# Fitting a minibinder to an HD family hydrolase

A phenylalanine sat on a helix near the C-terminus of the target, an HD family hydrolase from Enterobacterales. With leucine and isoleucine neighbors it formed a greasy patch, bordered by a row of glutamates. This was the site addressed by a helical minibinder of 70 residues.

The target sequence: MHSATTIVTFSGKKIDFLNLSINDIDIIDIAKGLSNECRFGGQCESFYSVAQHSVLVSYLTPVHFALEGLLHDATEAYIKDFPSPLKKCMPQYINLEKEIESLIRVKFNISSCKASEVKHADRIMLATEARDLGMEKVLDYPSLRDISPSVIIKVVPMLPKAAFSAFLERFAELIER

The starting binder: MTMEELLDAMETADDEEFERLLRQLVDQVDDADYIRQLERLYEFRKDAGPEERRGIFRFIRYFIREYQRR

Computed backbone of the complex, before any changes:
């Protein structure tokens, strides 16, 4: 019997949000979900995926933390994302998000202590995306006050199939070292 | 041919040779989930451009390594 708390993923896994395990986590499902999820809630000029964002963050993250950078938004493949003010009204969602994040970190052998280098890279990428994707008012955010867009990266959005491939390739690269 | 030899040959194979080698690779896999995922990755590759094909193949190599370690 299907539970009301269950989803079926791209890899064919049946995931029960009330009984999560590490075996529910699959990198192919993460790549698929993130490559079809738009950044900025779809409000920028063209489709730009969380998967592409994650790949670019991994390149801005020091190599020791690059896998954490690639996977920092991986929970969104399973439960999407909501603005922080909305999430504050949903403590059960926040708890679920933390549980999934913990399982991802254990599965891929990432420290439970979040690396500040990833947070810094993510902010640089946000500023870079704002510059390149017509979202310039995002540069006015207080969290970006001392953050400059990357001078090396120019964001050229890719379609879901390309982002899926790029994400999996980067993962394989980082696991191999 | 071993799985590693097949993967090495597939890296530079044209489409016809790639499919032939992939079938040999799949014949050596005895896990239905791995077979299904290899078929999905191959179907993606058929319609992909050169960069996407290289990236997917790099992941296929990792994926077979994981199969071999299980």
């Amino acid at each position: 019997m299907h539970s009301a708390t269950t989803i079926v993923t791209f890899s064919g896994k049946k995931i029960d949000f009330l009984n999560l395990s590490i075996n529910d986590i699959d990198i192919i499902d993460i790549a698929k979900g993130l490559s079809n999820e738009c950044r900025f809630g779809g409000q920028c000029e063209s489709f730009y995926s969380v998967a592409q964002h994650s790949v670019l963050v991994s390149y801005l993250t020091p190599v020791h933390f690059a896998l954490e950078g690639l996977l920092h938004d991986a929970t969104e493949a399973y439960i999407k994302d909501f603005p922080s003010p909305l999430k504050k009204c949903m403590p059960q969602y926040i708890n679920l998000e933390k549980e999934i994040e913990s399982l991802i970190r254990v599965k891929f052998n990432i420290s439970s202590c979040k690396a500040s280098e990833v947070k810094h890279a993510d902010r640089i990428m946000l500023a870079t995306e704002a510059r390149d994707l017509g979202m310039e008012k995002v540069l006015d955010y207080p969290s970006l006050r001392d953050i400059s867009p990357s001078v090396i990266i120019k964001v050229v959005p890719m379609l879901p199939k390309a982002a899926f491939s790029a994400f999996l390739e980067r993962f394989a690269e980082l696991i191999e070292r | 041919m071993t799985m590693e030899e097949l993967l090495d040959a597939m890296e530079t194979a044209d489409d016809e040779e790639f499919e032939r080698l992939l079938r040999q690779l799949v014949d050596q896999v005895d896990d239905a989930d791995y077979i299904r995922q290899l078929e999905r990755l191959y179907e993606f590759r058929k319609d992909a451009g050169p960069e996407e094909r290289r990236g997917i193949f790099r992941f296929i190599r990792y994926f077979i390594r994981e199969y071999q370690r299980r």

All structures and effects described here came from computational prediction, and real binding may differ.

That phenylalanine was the target's F171, and the patch around it included I27, I28, L168 and I175. The acidic border consisted of E169, E173 and E176, while F10, S11, K13 and D26 lay toward another edge. The binder presented its third and fourth helices to this surface. Each design below added one mutation to the current lead, the best design up to that point, and was compared with it.

## R54L

In the starting binder, R54 on helix 4 formed a salt bridge with the target's E169. Replacing it with leucine was predicted to impair binding.

L54 made no lasting contact with the target. Elsewhere, the binder's Y62 gained a contact with A172, but F44 lost S165 and R58 lost E173. A short hydrocarbon side chain cannot pair with a carboxylate, so the missing bridge was a likely cause. The starting binder remained the current lead.

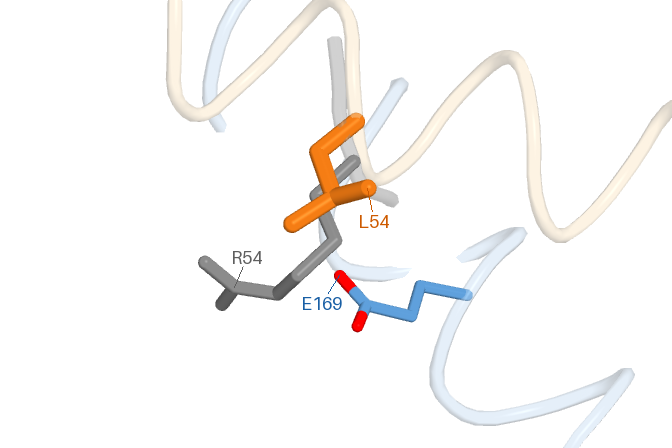
R54L beside the target's E169, with the old side chain in gray, the new one in orange and target residues in blue. Only one of the repeated predictions is pictured each time, with dashes for its possible hydrogen bonds; a bond that most other predictions lack is treated as absent in the text.

## R58Y

One turn along helix 4, the binder's R58 rested against the target's E169 and E173. With tyrosine in its place, the modelled interaction got weaker.

The variant could not be placed on the target with confidence, leaving no reliable new contacts to examine. Plausibly, a neutral, rigid ring suited these glutamates less well than a flexible, positively charged chain. The mutation was dropped.

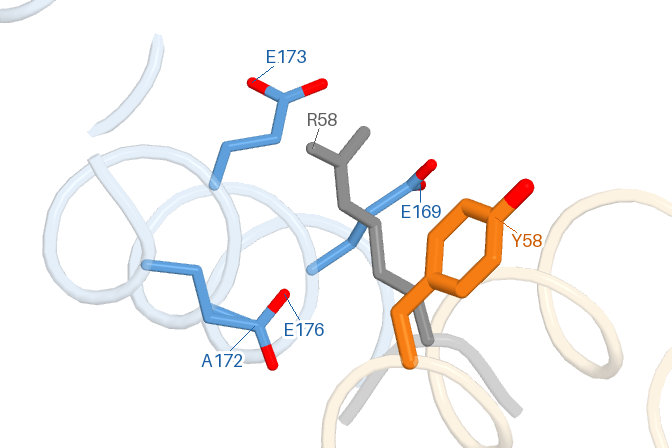
R58Y with the target's E169, A172, E173 and E176.

## F59M

The binder's F59, also on helix 4, nestled among the target's I27, I28, L168 and F171. Predicted affinity fell sharply when it became methionine.

The position of the binder was now uncertain. Methionine is hydrophobic too, but it is slimmer and more flexible, and it lacks a flat aromatic face. The result suggested that the patch needed the shape and bulk of the ring as well as its greasiness. F59 stayed.

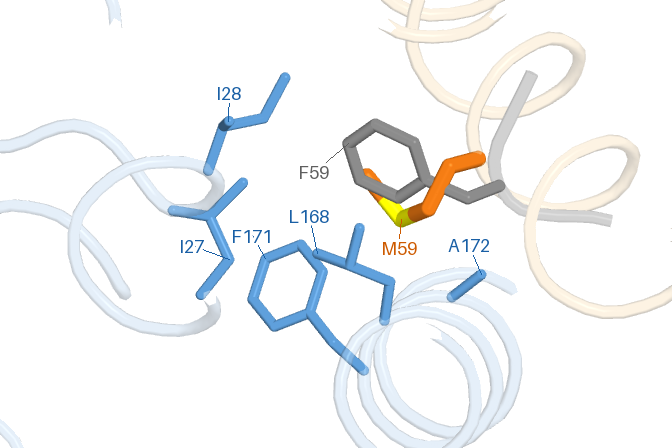
F59M among the target's I27, I28, L168, F171 and A172.

## F59D

This design exchanged the same phenylalanine, with its contacts to I27, I28, L168 and F171, for aspartate. The mutation was expected to reduce affinity severely.

Again no dependable binding geometry emerged. Aspartate is small and charged, and burying it among nonpolar groups would strip away its water with little in return. Both replacements removed the aromatic ring, which was probably their shared problem. The current lead was unchanged.

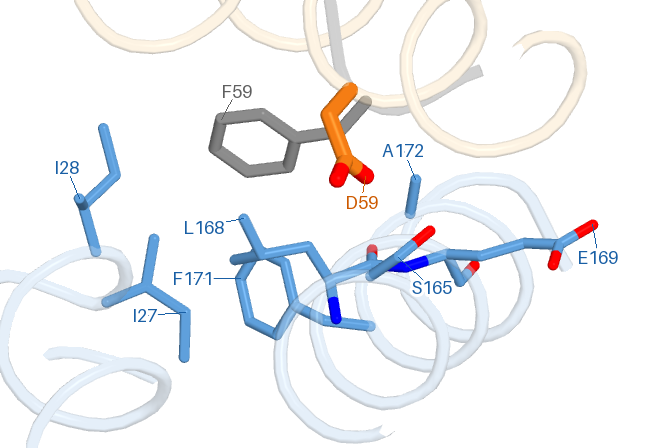
F59D laid onto the earlier design's pose, with the target's I27, I28, S165, L168, E169, F171 and A172.

## R58K

Here the binder's R58, lying against the target's E169 and E173, became lysine. This was predicted to improve binding.

K58 kept those contacts, also touched A172, and formed salt bridges with both E169 and E173. Arginine had carried the same charge without making these bridges, so the gain seemed to come from placement: lysine's compact amino group may have fitted between the carboxylates more easily. Tyrosine had offered no positive charge at all. The R58K design became the current lead.

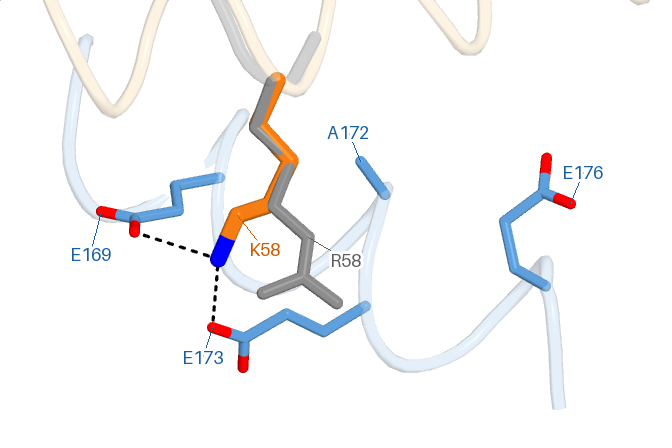
R58K with the target's E169, A172, E173 and E176.

## L41Y

On the binder's helix 3, L41 only grazed the target's I28 and L168. Substituting tyrosine made the modelled interaction much weaker.

The prediction gave no trustworthy arrangement of the two proteins. Light contact need not mean spare room, and a longer, stiffer side chain with a polar hydroxyl may have crowded the hydrophobic patch or disturbed the binder's own helices. Leucine was retained.

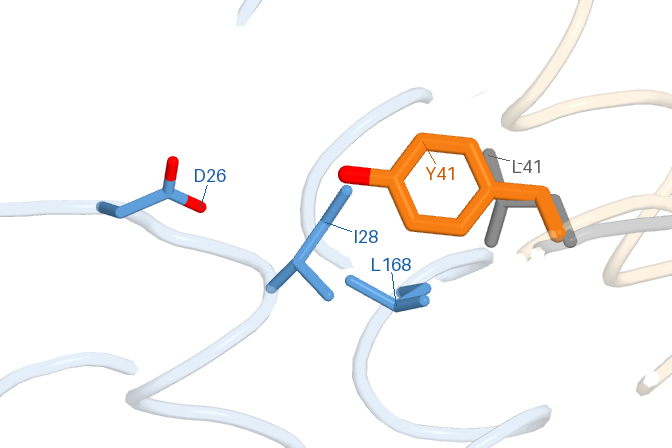
L41Y laid onto the earlier design's pose, near the target's D26, I28 and L168.

## Q37R

The binder's Q37, a turn earlier on helix 3, touched the target's S11 and I28 in the current lead. A change to arginine was expected to enhance affinity.

R37 held on to I28 and formed a salt bridge with D26, although it gave up S11 and came close to the like charge of K13. Other binder residues shifted too: D33 bridged to K13, L41 settled against I28, and I56 traded S165 for L168. The new charge pairs and adjusted packing probably outweighed any repulsion from K13. This design, carrying R58K and Q37R, took over as the current lead.

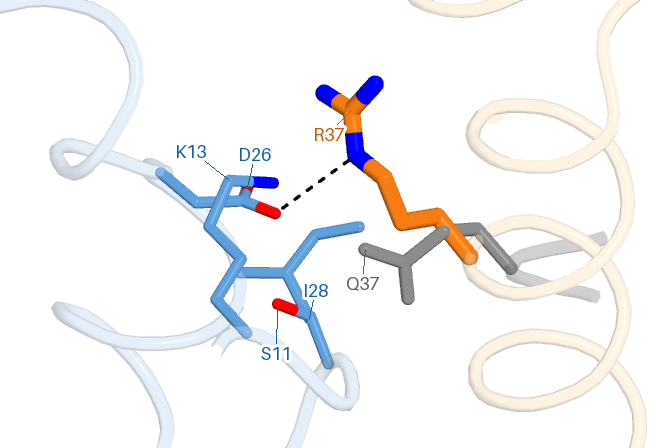
Q37R with the target's S11, K13, D26 and I28.

## Y62W

Y62 on the binder's helix 4 lay across the target's F171, I175 and E176. Tryptophan at this position left predicted affinity about the same.

W62 touched the same residues. Either aromatic side chain could apparently cover this end of the patch, and the larger ring system found no additional partner. The current lead kept its tyrosine.

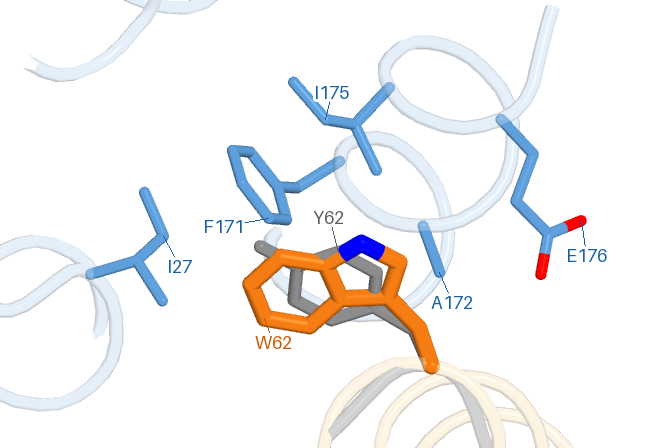
Y62W with the target's I27, F171, A172, I175 and E176.

## R37W

The binder's R37, which paired with the target's D26, leaned on I28 and sat near K13, was next changed to tryptophan. Binding was predicted to be greatly impaired.

No convincing docked structure remained. Tryptophan could not form the bridge to D26, but glutamine had also lacked that bridge and had been accommodated. The bulky ring was therefore a likely additional burden in a spot that accepted slender chains with polar tips. R37 was kept.

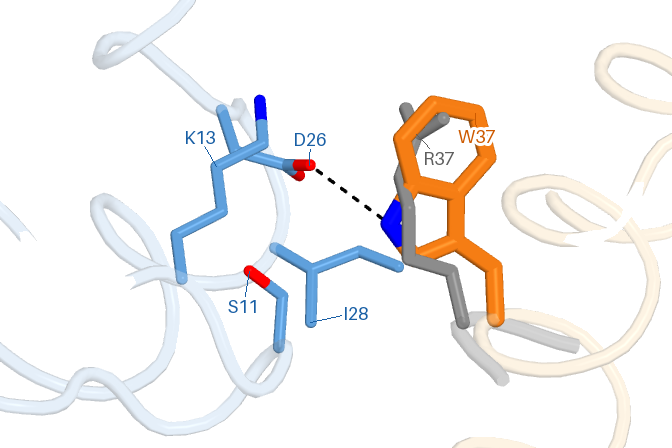
R37W with the target's S11, K13, D26 and I28.

## E51R

E51, on the binder's helix 4, made only glancing contact with the target's S165. Reversing its charge with arginine had little effect on the modelled interaction.

R51 did form a salt bridge with E169. That glutamate already had positive binder residues nearby, and an exposed ion pair competes with water, so another partner may have added little. The mutation was not carried forward.

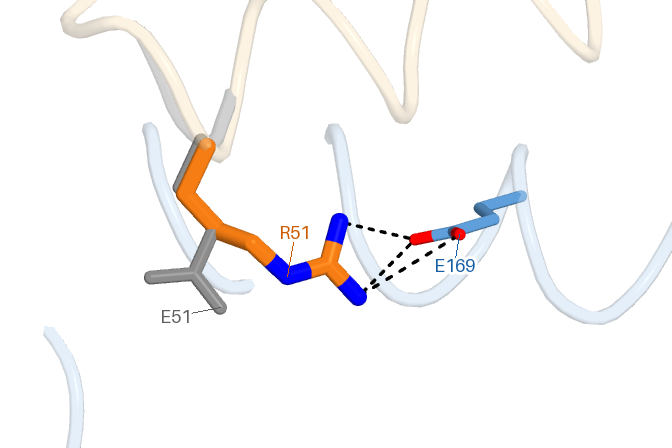
E51R beside the target's E169.

## E19K

The binder's E19 belonged to helix 2 and had no consistent contact with the target. Swapping it for lysine was expected to leave affinity essentially unchanged.

K19 did not engage the target either. The binder's I56 moved from L168 back to S165, a shift with no evident link to the mutation. The charge was probably too far from the site to matter, and the current lead stood.

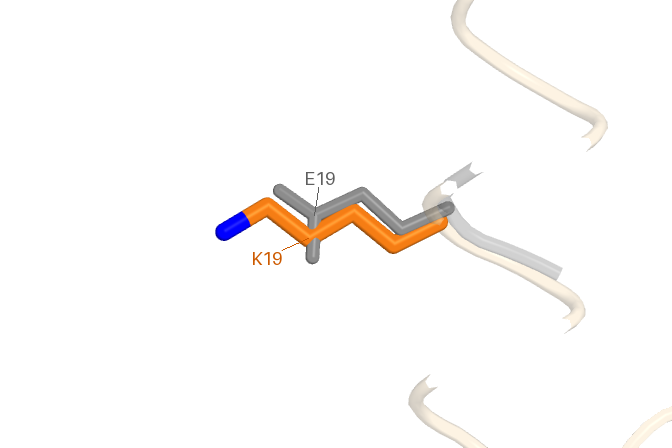
E19K, with no target residue close enough to be drawn.

## R40K

R40 on the binder's helix 3 lay against the target's F10 and hydrogen-bonded to its backbone. When it was replaced by lysine, predicted affinity rose.

K40 still rested on F10, but the hydrogen bond was gone and nothing new appeared. The contacts did not explain the gain, though they suggested that this hydrogen bond was dispensable. R40K joined R58K and Q37R in the current lead.

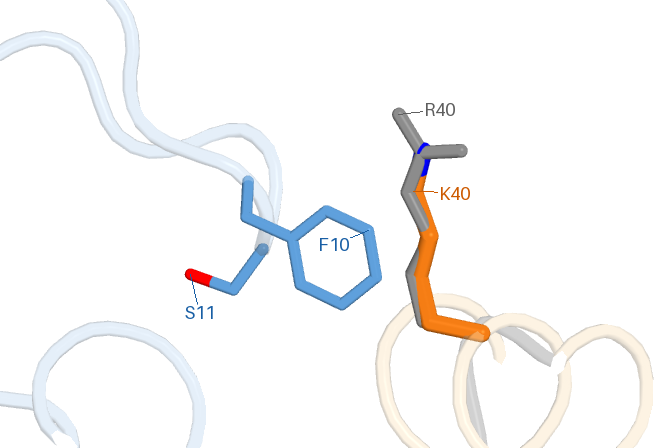
R40K with the target's F10 and S11.

## Y62W with K40 present

In the updated lead, the binder's Y62 still met the target's F171, I175 and E176. Tryptophan was tried in this background, and the modelled interaction was about as strong as before.

W62 kept F171 and I175 but lost E176. Together with the earlier result, this suggested that covering the hydrophobic residues mattered more than touching the glutamate. Tyrosine again stayed in place.

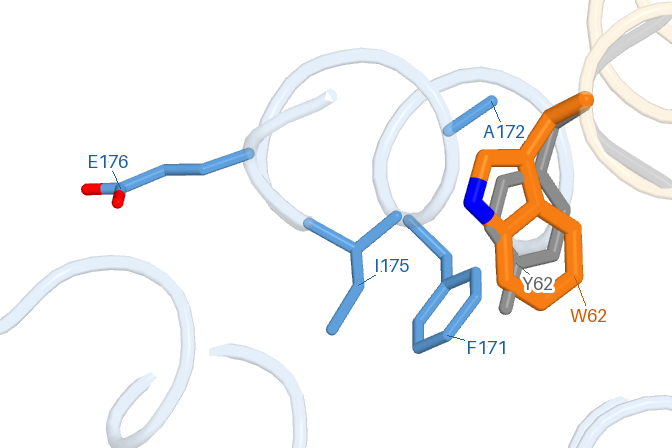
Y62W with the target's F171, A172, I175 and E176.

## E16A

E16, on helix 2 of the binder, made no sustained contact with the target. Trimming it to alanine was predicted neither to improve nor to impair binding appreciably.

A16 likewise stayed out of the interface. Alanine is comfortable in helices, and the glutamate had presumably contributed little to recognition. The current lead kept E16.

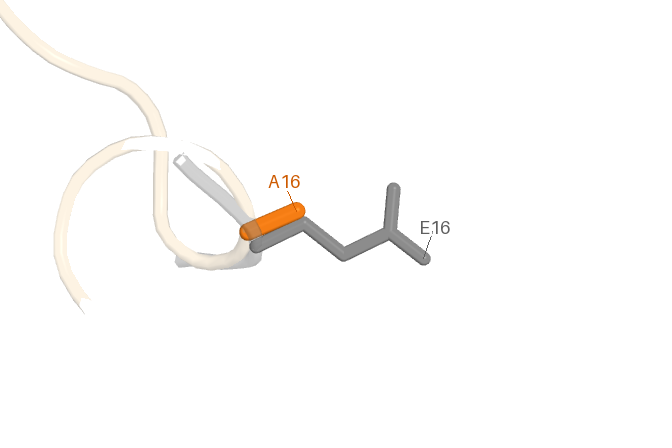
E16A, with no target residue near enough to be shown.

## D33S

The binder's D33 on helix 3 had formed a salt bridge with the target's K13 since the arrival of R37. With serine there, predicted affinity held roughly steady.

S33 had no stable target contact, while the binder's R37 picked up a contact with S11. The bridge may have been worth little at this edge of the site, or the new contact may have offset its loss. The mutation was not adopted.

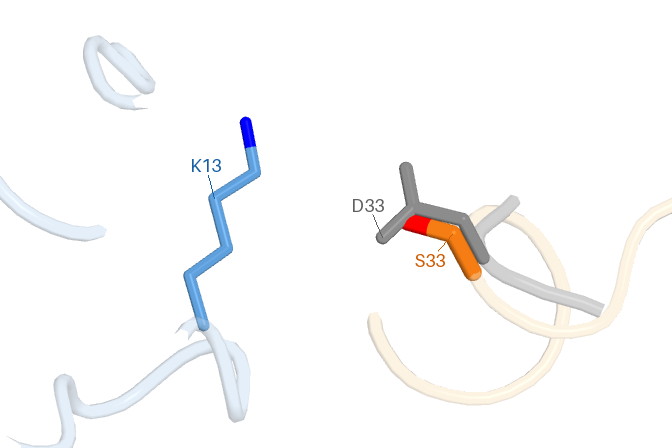
D33S beside the target's K13.

## The resulting binder

The best design overall carried Q37R, R40K and R58K. It was predicted to bind far better than the starting binder, and its interface was modelled with confidence.

Its sequence: MTMEELLDAMETADDEEFERLLRQLVDQVDDADYIRRLEKLYEFRKDAGPEERRGIFKFIRYFIREYQRR

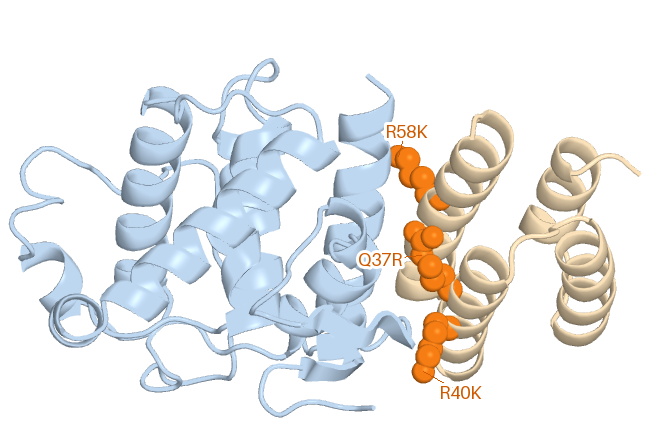
The whole final complex, with the target in pale blue, the binder in pale orange and the side chains that differ from the start as orange spheres.

## What this target wants from a binder

The predictions favored a hydrophobic center built on the binder's F59, whose ring met the target's I27, I28, L168 and F171. Beside it, position 62 accepted either tyrosine or tryptophan over F171 and I175, and leucine suited position 41 against I28. The binder's F44, E52 and I56 covered the target helix around F164 and S165, and R65 paired with E176, but none of these was tested by mutation.

Around that center, the predictions favored flexible, positive side chains on the binder: lysine at 58 by the target's E169 and E173, arginine at 37 by D26, and lysine at 40 against F10. Arginine was also preferable to leucine at 54, although its early bridge to E169 was not among the final contacts. The changes tried at binder positions 16, 19, 33 and 51 made little computed difference, even when they added or removed a salt bridge.

The changes to avoid, according to the predictions, were removing the ring at binder position 59, putting bulky aromatics at 37 or 41, and giving up the positive charge at 54 or 58.